Q: The target is the glutaredoxin domain of rice monothiol glutaredoxin-S11: EDRLKALISSAPVMLFMKGTPDAPRCGFSSKVVNALKQAGVSFGAFDILSDEEVRQGLKTYSNWPTFPQLYYKSELIGGCDIVLELEKSGELKSTLSE

The starting nanobody is: QVQLVESGGALVQPGGSLRLSCAASGFTSSILRVRWYRQAPGKEREWVAGIFLRLNLKSYEDSVKGRFTISRDDARNTVYLQMNSLKPEDTAVYYCAAWAVDYDSGYGSTKYWGQGTQVTVSS

This is the structural model for those sequences.
């Protein structure tokens, strides 16, 4: 749990995804990466396929069963659907900025 | 069964105030986000205000900033929209939507809609 908290807090906007931003391994992860890049949002990323302990731990920690998972200021924003909704409304950059 | 029920819509004079409620019941998983939308006759539904509950992070469409305030009452599973300085152009059916964790969804959540409450601003 302490390791999960450290990973979640390693950047103000932190994305847990399948694959990497340069090589997403899931369509949902790819859509989130593209939305963040087009909005000009800087983000950290972690490939949960590289660490099964983190992958399973985050499902329990967040009570959120799927990936991608996007965190802002160490709190779960949501997954692909919420990010895409924010993109459609033009809120994505403003929600993830202070 | 899962329900979102809006209430508080009424006829009010320009400059008046209303408070809308969005009451959630029957949810078996956490609600992460609530948004208010509105739809005027002949127009597309547009977002008005939103809140991410865990962060208490609030956002507003530009035309309502400073006039509308979103808030919550966790004990009653209810989100409110306080609408002040109402204008005729605020006339619409107001809807709430909620995103709840969905363990069976590939998207991670499911969106639910209320039935709407009518707000009319007219002298």
């Amino acid at each position: 749990e302490d390791r999960l908290k450290a990973l979640i807090s390693s950047a103000p906007v932190m994305l847990f995804m399948k694959g990497t931003p340069d090589a997403p391994r899931c369509g949902f992860s790819s859509k989130v990466v593209n939305a963040l890049k087009q909005a000009g949002v800087s983000f950290g990323a972690f490939d949960i396929l590289s660490d099964e302990e983190v992958r399973q731990g985050l499902k329990t920690y967040s009570n959120w069963p799927t990936f991608p998972q996007l965190y802002y200021k160490s709190e779960l924003i949501g997954g692909c659907d919420i990010v895409l909704e924010l993109e459609k409304s033009g809120e994505l950059k403003s929600t993830l900025s202070e | 069964q899962v329900q979102l029920v809006e209430s508080g819509g009424a006829l009010v004079q320009p400059g008046g105030s209303l408070r809308l409620s969005c009451a959630a019941s029957g949810f078996t998983s956490s609600i992460l986000r609530v948004r208010w939308y509105r739809q005027a006759p002949g127009k597309e539904r547009e977002w008005v205000a939103g809140i991410f509950l865990r962060l208490n992070l609030k956002s507003y469409e530009d035309s309502v900033k400073g006039r509308f305030t979103i808030s919550r009452d966790d004990a009653r599973n209810t989100v409110y929209l306080q609408m002040n300085s109402l204008k005729p152009e605020d006339t619409a059916v107001y809807y709430c939507a909620a995103w709840a964790v969905d363990y069976d969804s590939g998207y991670g959540s499911t969106k639910y809609w209320g039935q709407g409450t009518q707000v009319t601003v007219s002298s």

A: All structures and outcomes here come from comparing computational predictions, not from measurements.

Q: With each chain numbered sequentially, binder G106 in CDR3 grazes target F28 and T66. What does G106->P do?

A: It is computed to be favorable and becomes the current lead. Proline keeps those light contacts, while binder L57 gains target T95 and binder L55 loses target I77. Replacing flexible glycine may steady the loop.

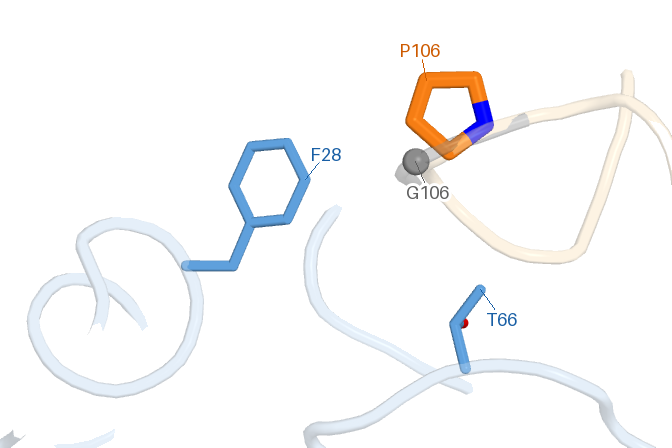
G106->P, with the old residue gray, the new one orange, and target F28 and T66 blue. Each close-up shows one of several predicted models, with close polar atoms joined by dashes; the description keeps to bonds found in a majority of the models.

Q: CDR3's S109 lies against target W64 and hydrogen-bonds to target D81. What about S109->F?

A: The mutant ranks far lower and cannot be placed reliably. Phenylalanine lacks the bonding hydroxyl and probably crowds the site.

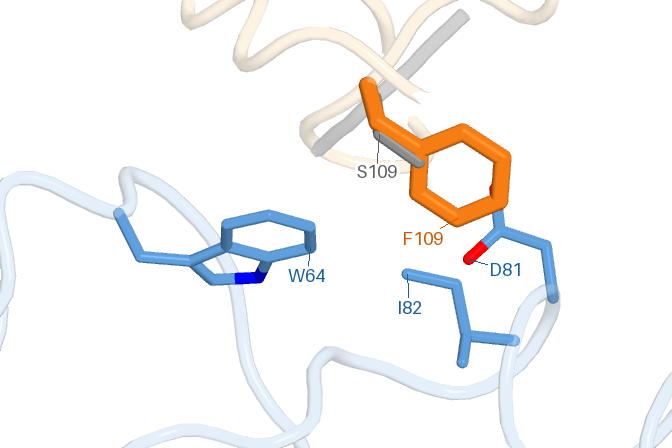
S109->F laid onto the earlier pose, with target W64, D81 and I82.

Q: CDR3's S105 brushes target T66, and P106 brushes target F28 and T66. How does S105->N with P106->H fare?

A: The pair is computed to be unfavorable. No dependable pose emerges to explain why, and neither mutation can be singled out.

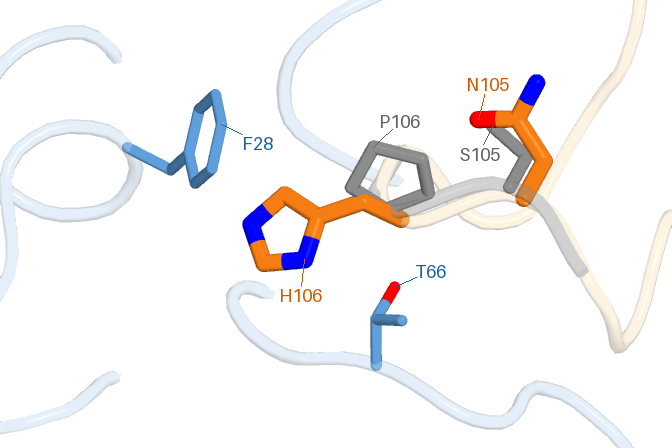
S105->N and P106->H, with target F28 and T66.

Q: And G108->R, where CDR3 skims target W64, P65 and T66?

A: It is predicted to be severely damaging. The binding geometry is uncertain, but the loop may need glycine's small size or backbone freedom.

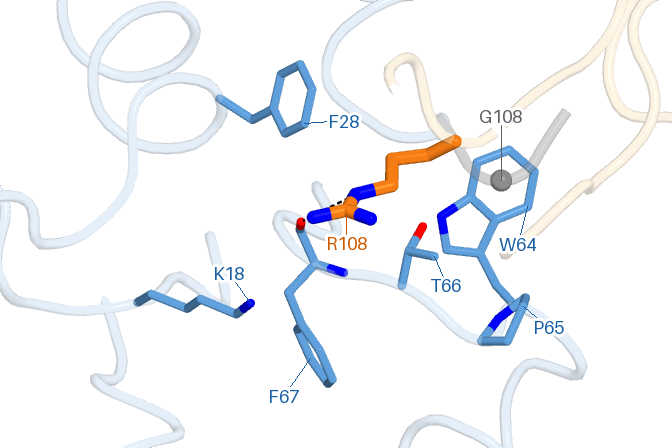
G108->R, with target F28, W64, P65 and T66.

Q: CDR2's F52 rests on target I77, I82 and L86. What happens with F52->Y?

A: This is expected to be a much weaker binder, with no trustworthy pose. Burying a hydroxyl among those hydrophobic residues is probably costly.

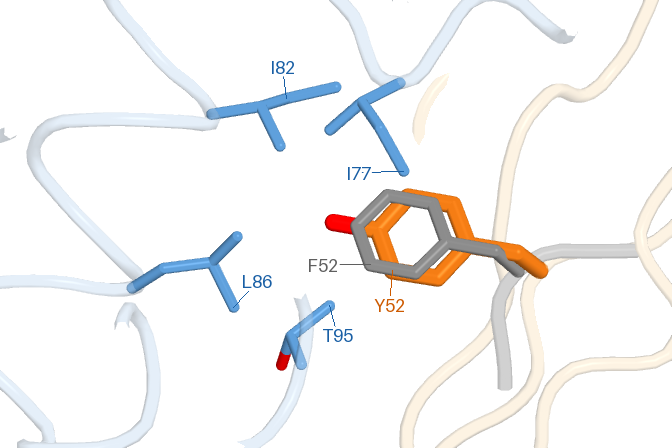
F52->Y, with target I77, I82, L86 and T95.

Q: CDR1's R33 forms a salt bridge with target E91. What does R33->L do?

A: It is expected to enhance affinity and is carried forward. Leucine gives up the bridge and lightly meets target I82, while framework Y37 gains a hydrogen bond to target E85. A nonpolar side chain may better suit the surface around target I82.

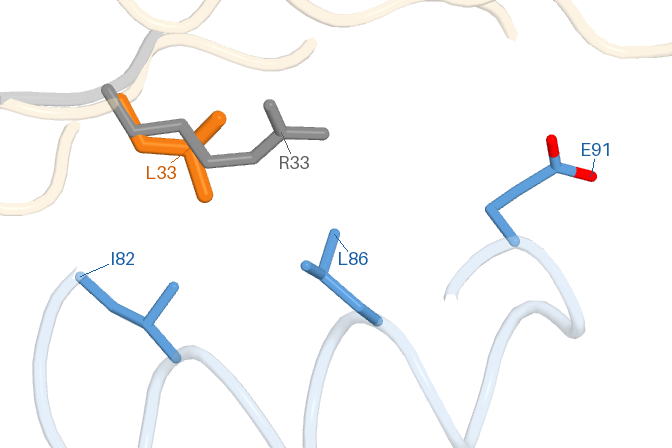
R33->L, with target I82, L86 and E91.

Q: What about L55->P, where CDR2 leans on target Y72 and E75?

A: It is predicted to be tolerated, ranking about level, so the current lead stays. Proline retains only target E75, while binder L33 settles against target I82, perhaps compensating.

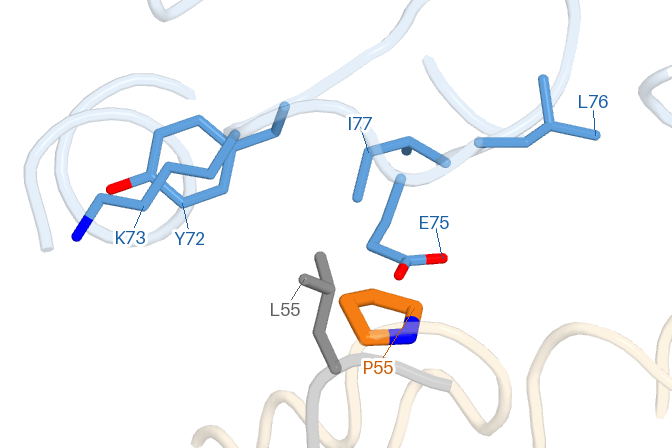
L55->P, with target Y72, E75 and I77.

Q: CDR1's L32 and CDR3's V101 both sit against target W64. How does L32->V with V101->T compare?

A: The mutant ranks higher and becomes the current lead. Valine keeps target W64, while threonine only grazes target N63, W64 and P65. These contacts neither explain the gain nor show which mutation supplies it.

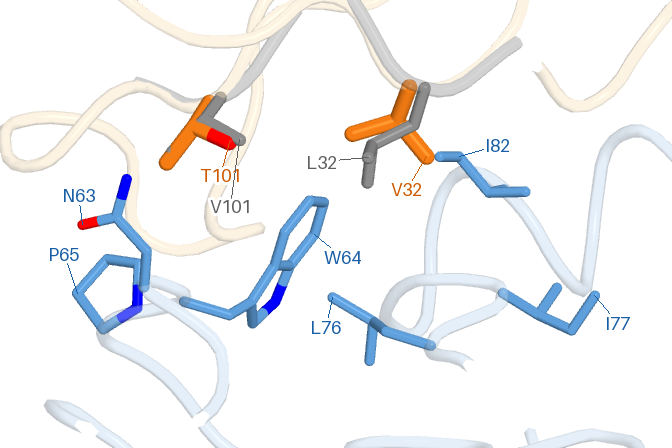
L32->V and V101->T, with target N63, W64, P65 and I82.

Q: CDR2's L57 lies along target Y72 and T95. What follows from L57->S?

A: It is expected to reduce affinity. Serine merely brushes target E98, so the lost nonpolar packing is the likely cost.

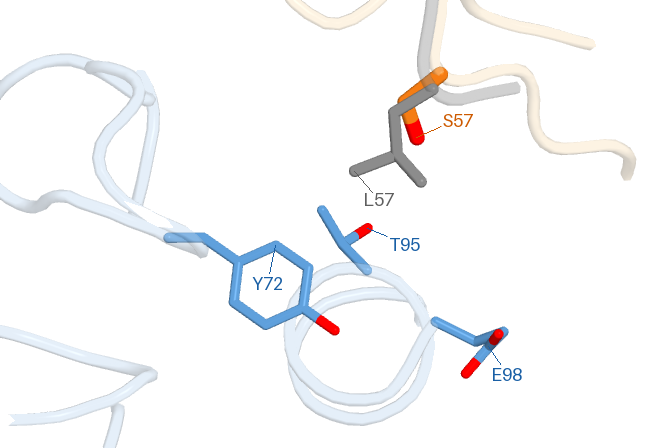
L57->S, with target Y72, T95 and E98.

Q: In CDR2, R54 grazes target E75 and L55 presses against it. What about R54->F with L55->Y?

A: Together they are computed to be highly unfavorable. Tyrosine keeps target E75, but phenylalanine finds no lasting partner. Binder L57 loses target Y72, although binder P106 closes on target F28. Removing a positive charge near target E75 may contribute, as may the aromatic bulk.

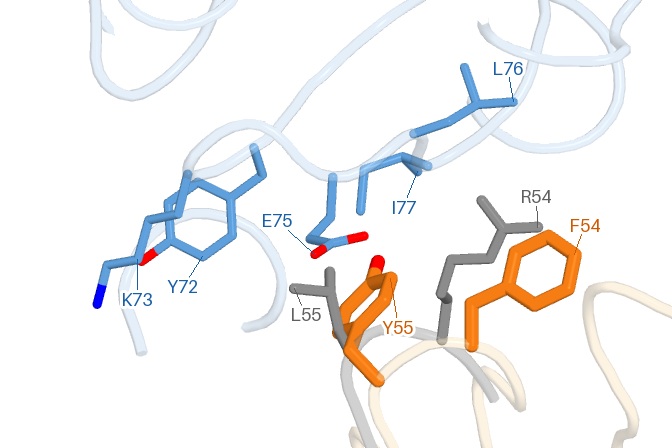
R54->F and L55->Y, with target Y72, E75 and I77.

Q: Binder V32 contacts target W64, and binder L55 contacts target E75. How do V32->Y and L55->M fare together?

A: This mutant ranks lower. Both contacts persist, with tyrosine adding target I82 and methionine target I77, but binder L57 loses target Y72 and T95. The new side chains may shift CDR2.

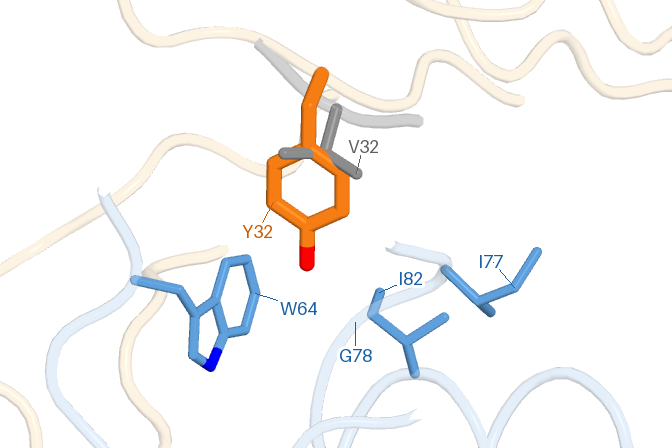
V32->Y, with target W64, I77 and I82.

Q: What does G108->I do to the binder, where glycine lightly meets target W64, P65 and T66?

A: A large drop in affinity is expected. Isoleucine only skims target D81, and binder Y107 loses its packing there. As with arginine, a bulky side chain probably distorts the loop's fit.

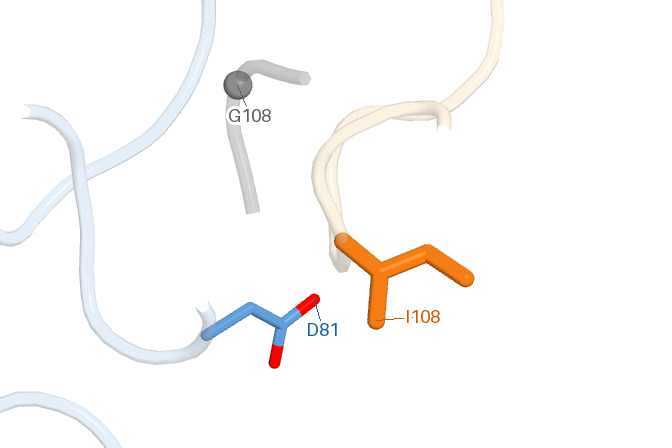
G108->I, with the old binder laid onto the new pose beside target D81.

Q: Suppose L57->S comes with S109->H. The leucine touches target Y72 and T95, and the original serine touches target W64 and D81.

A: That combination is predicted to be very damaging. Binder S57 hydrogen-bonds to target E98, and histidine still contacts target W64 and bonds to target D81. The loss exceeds that of L57->S alone, suggesting histidine is too large despite its contacts.

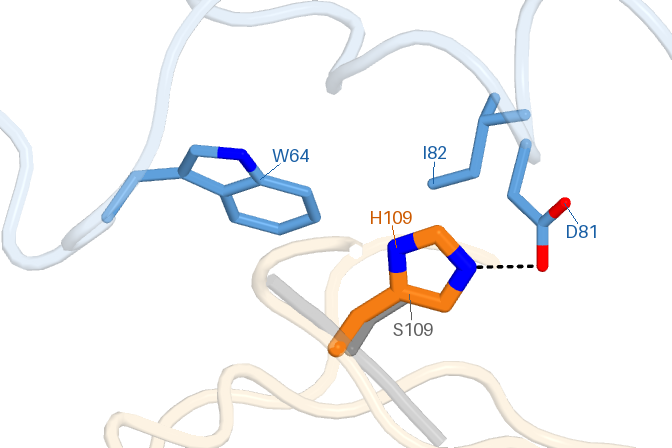
S109->H, with target W64, D81 and I82.

Q: CDR1's R35 makes salt bridges to target E85 and E91 and a hydrogen bond to target S89. Binder T101 brushes target N63, W64 and P65. What about R35->W with T101->S?

A: The mutant ranks far lower, and its placement is unresolved. Losing arginine's charge pairing is a plausible cause, though the mutations are not separated.

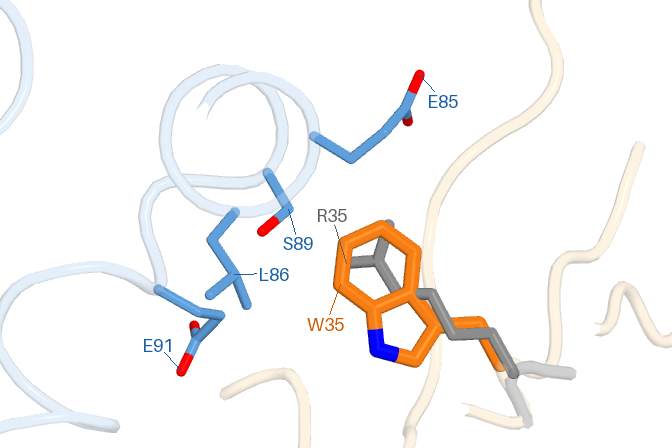
R35->W, with target E85, S89 and E91.

Q: And V34->M with T101->I? CDR1's V34 has no stable target contact, while T101 skims the target's W64 loop.

A: The pair is computed to be about neutral and is not kept. Methionine also makes no stable contact, and isoleucine rests on target W64 without an evident net benefit.

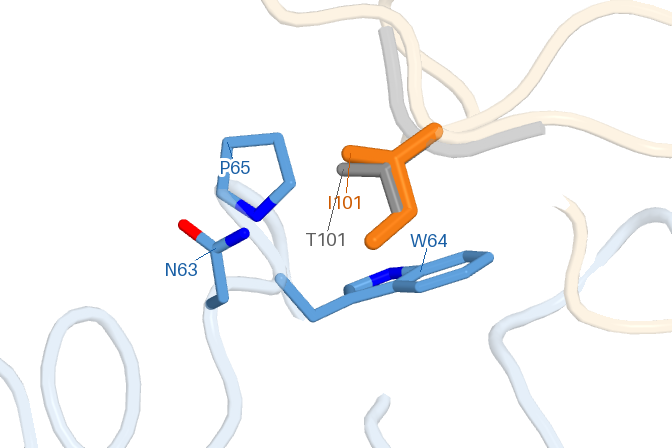
T101->I, with target N63, W64 and P65.

Q: Binder T101 grazes that same loop, and binder P106 grazes target F28 and T66. How does T101->V with P106->E compare?

A: It is expected to be a stronger binder and becomes the current lead. The restored valine sits against target W64, and glutamate against target F28. Binder R54 gains a hydrogen bond to the backbone of target S62, while binder L57 loses target T95. Closer packing on both aromatics may help, but neither mutation earns sole credit.

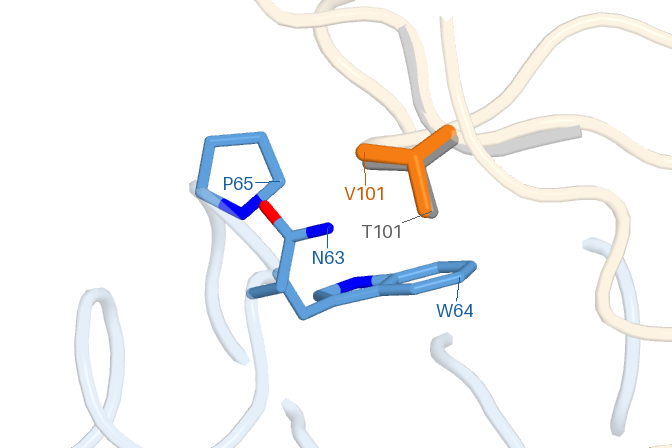
T101->V, with target N63, W64 and P65.

Q: Binder L33 now rests on target I82. What does L33->K do?

A: It is expected to reduce affinity sharply. Lysine only brushes target I82 and L86. Binder R54 trades target S62 for a salt bridge with target E75, and binder L55 loses target Y72. Like the original arginine, lysine probably puts charge too near a hydrophobic patch.

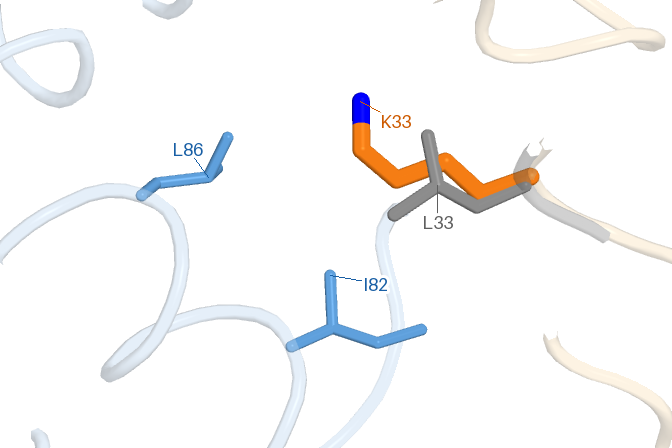
L33->K, with target I82 and L86.

Q: What about D102->F, where CDR3 just reaches target P65?

A: It is computed to be unfavorable. Phenylalanine makes the same faint contact, so the contacts leave this unexplained.

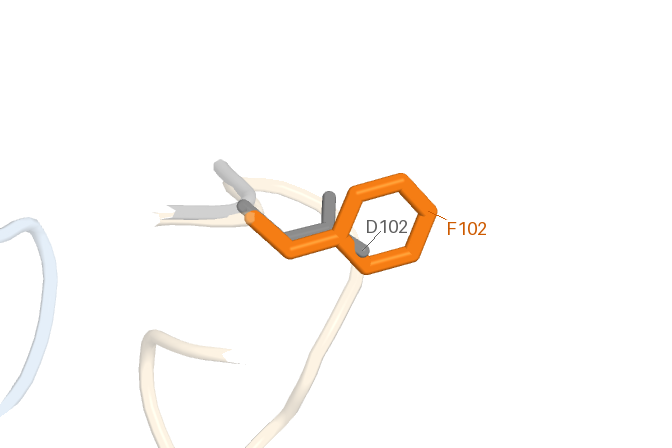
D102->F, with no target residue near enough to draw.

Q: Binder R35 engages target E85, S89 and E91, and CDR3's K111 also pairs with target E85. How does R35->N with K111->N fare?

A: A far weaker binder is predicted. Binder N35 scarcely reaches the two glutamates, and N111 has no steady partner. Binder L33 loses target I82, though binder W47 gains a hydrogen bond to target E91 and binder F52 gains target T95. The missing salt bridges probably dominate, with each mutation's share unknown.

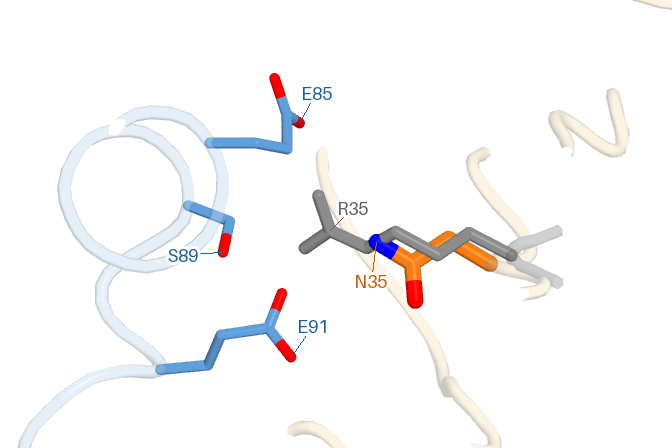
R35->N, with target E85, S89 and E91.

Q: Which design ranks highest overall?

A: The current lead, which differs from the start by L32->V, R33->L and G106->E, ranks far above it and has a confidently predicted interface: QVQLVESGGALVQPGGSLRLSCAASGFTSSIVLVRWYRQAPGKEREWVAGIFLRLNLKSYEDSVKGRFTISRDDARNTVYLQMNSLKPEDTAVYYCAAWAVDYDSEYGSTKYWGQGTQVTVSS

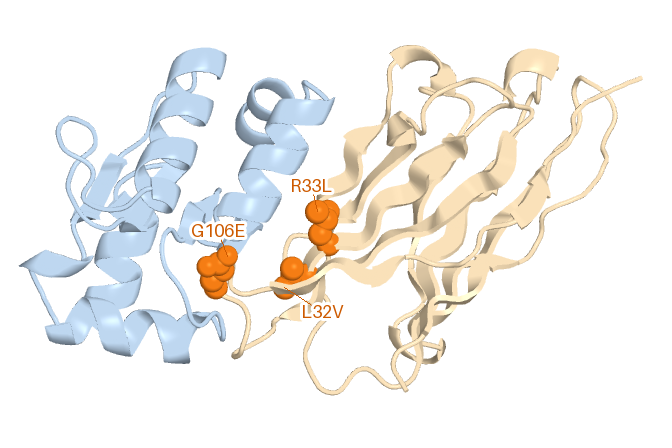
The final complex, with the target pale blue, the binder pale orange, and side chains differing from the start as orange spheres.

Q: What does this target want from a binder?

A: The predictions favor hydrophobic side chains over the patch formed by target I77, I82 and L86, supplied by binder L33, F52 and W99. Nearby, target E85 and E91 suit positive charge from binder R35 and K111, plus hydrogen bonds from binder Y37 and S59. Binder L55 and L57 add nonpolar packing around target Y72, with position 55 accepting proline.

Around target W64, the favored binder residues are compact: V32, V101 and S109, which also hydrogen-bonds to target D81. Binder Y103 covers target P65, while binder E106 and Y107 meet target F28.

On the binder, the predictions argue for keeping G108 and D102, and against bulk at 109, a hydroxyl on F52, positive charge at 33, serine at 57, or stripping the basic residues that face the target's glutamates.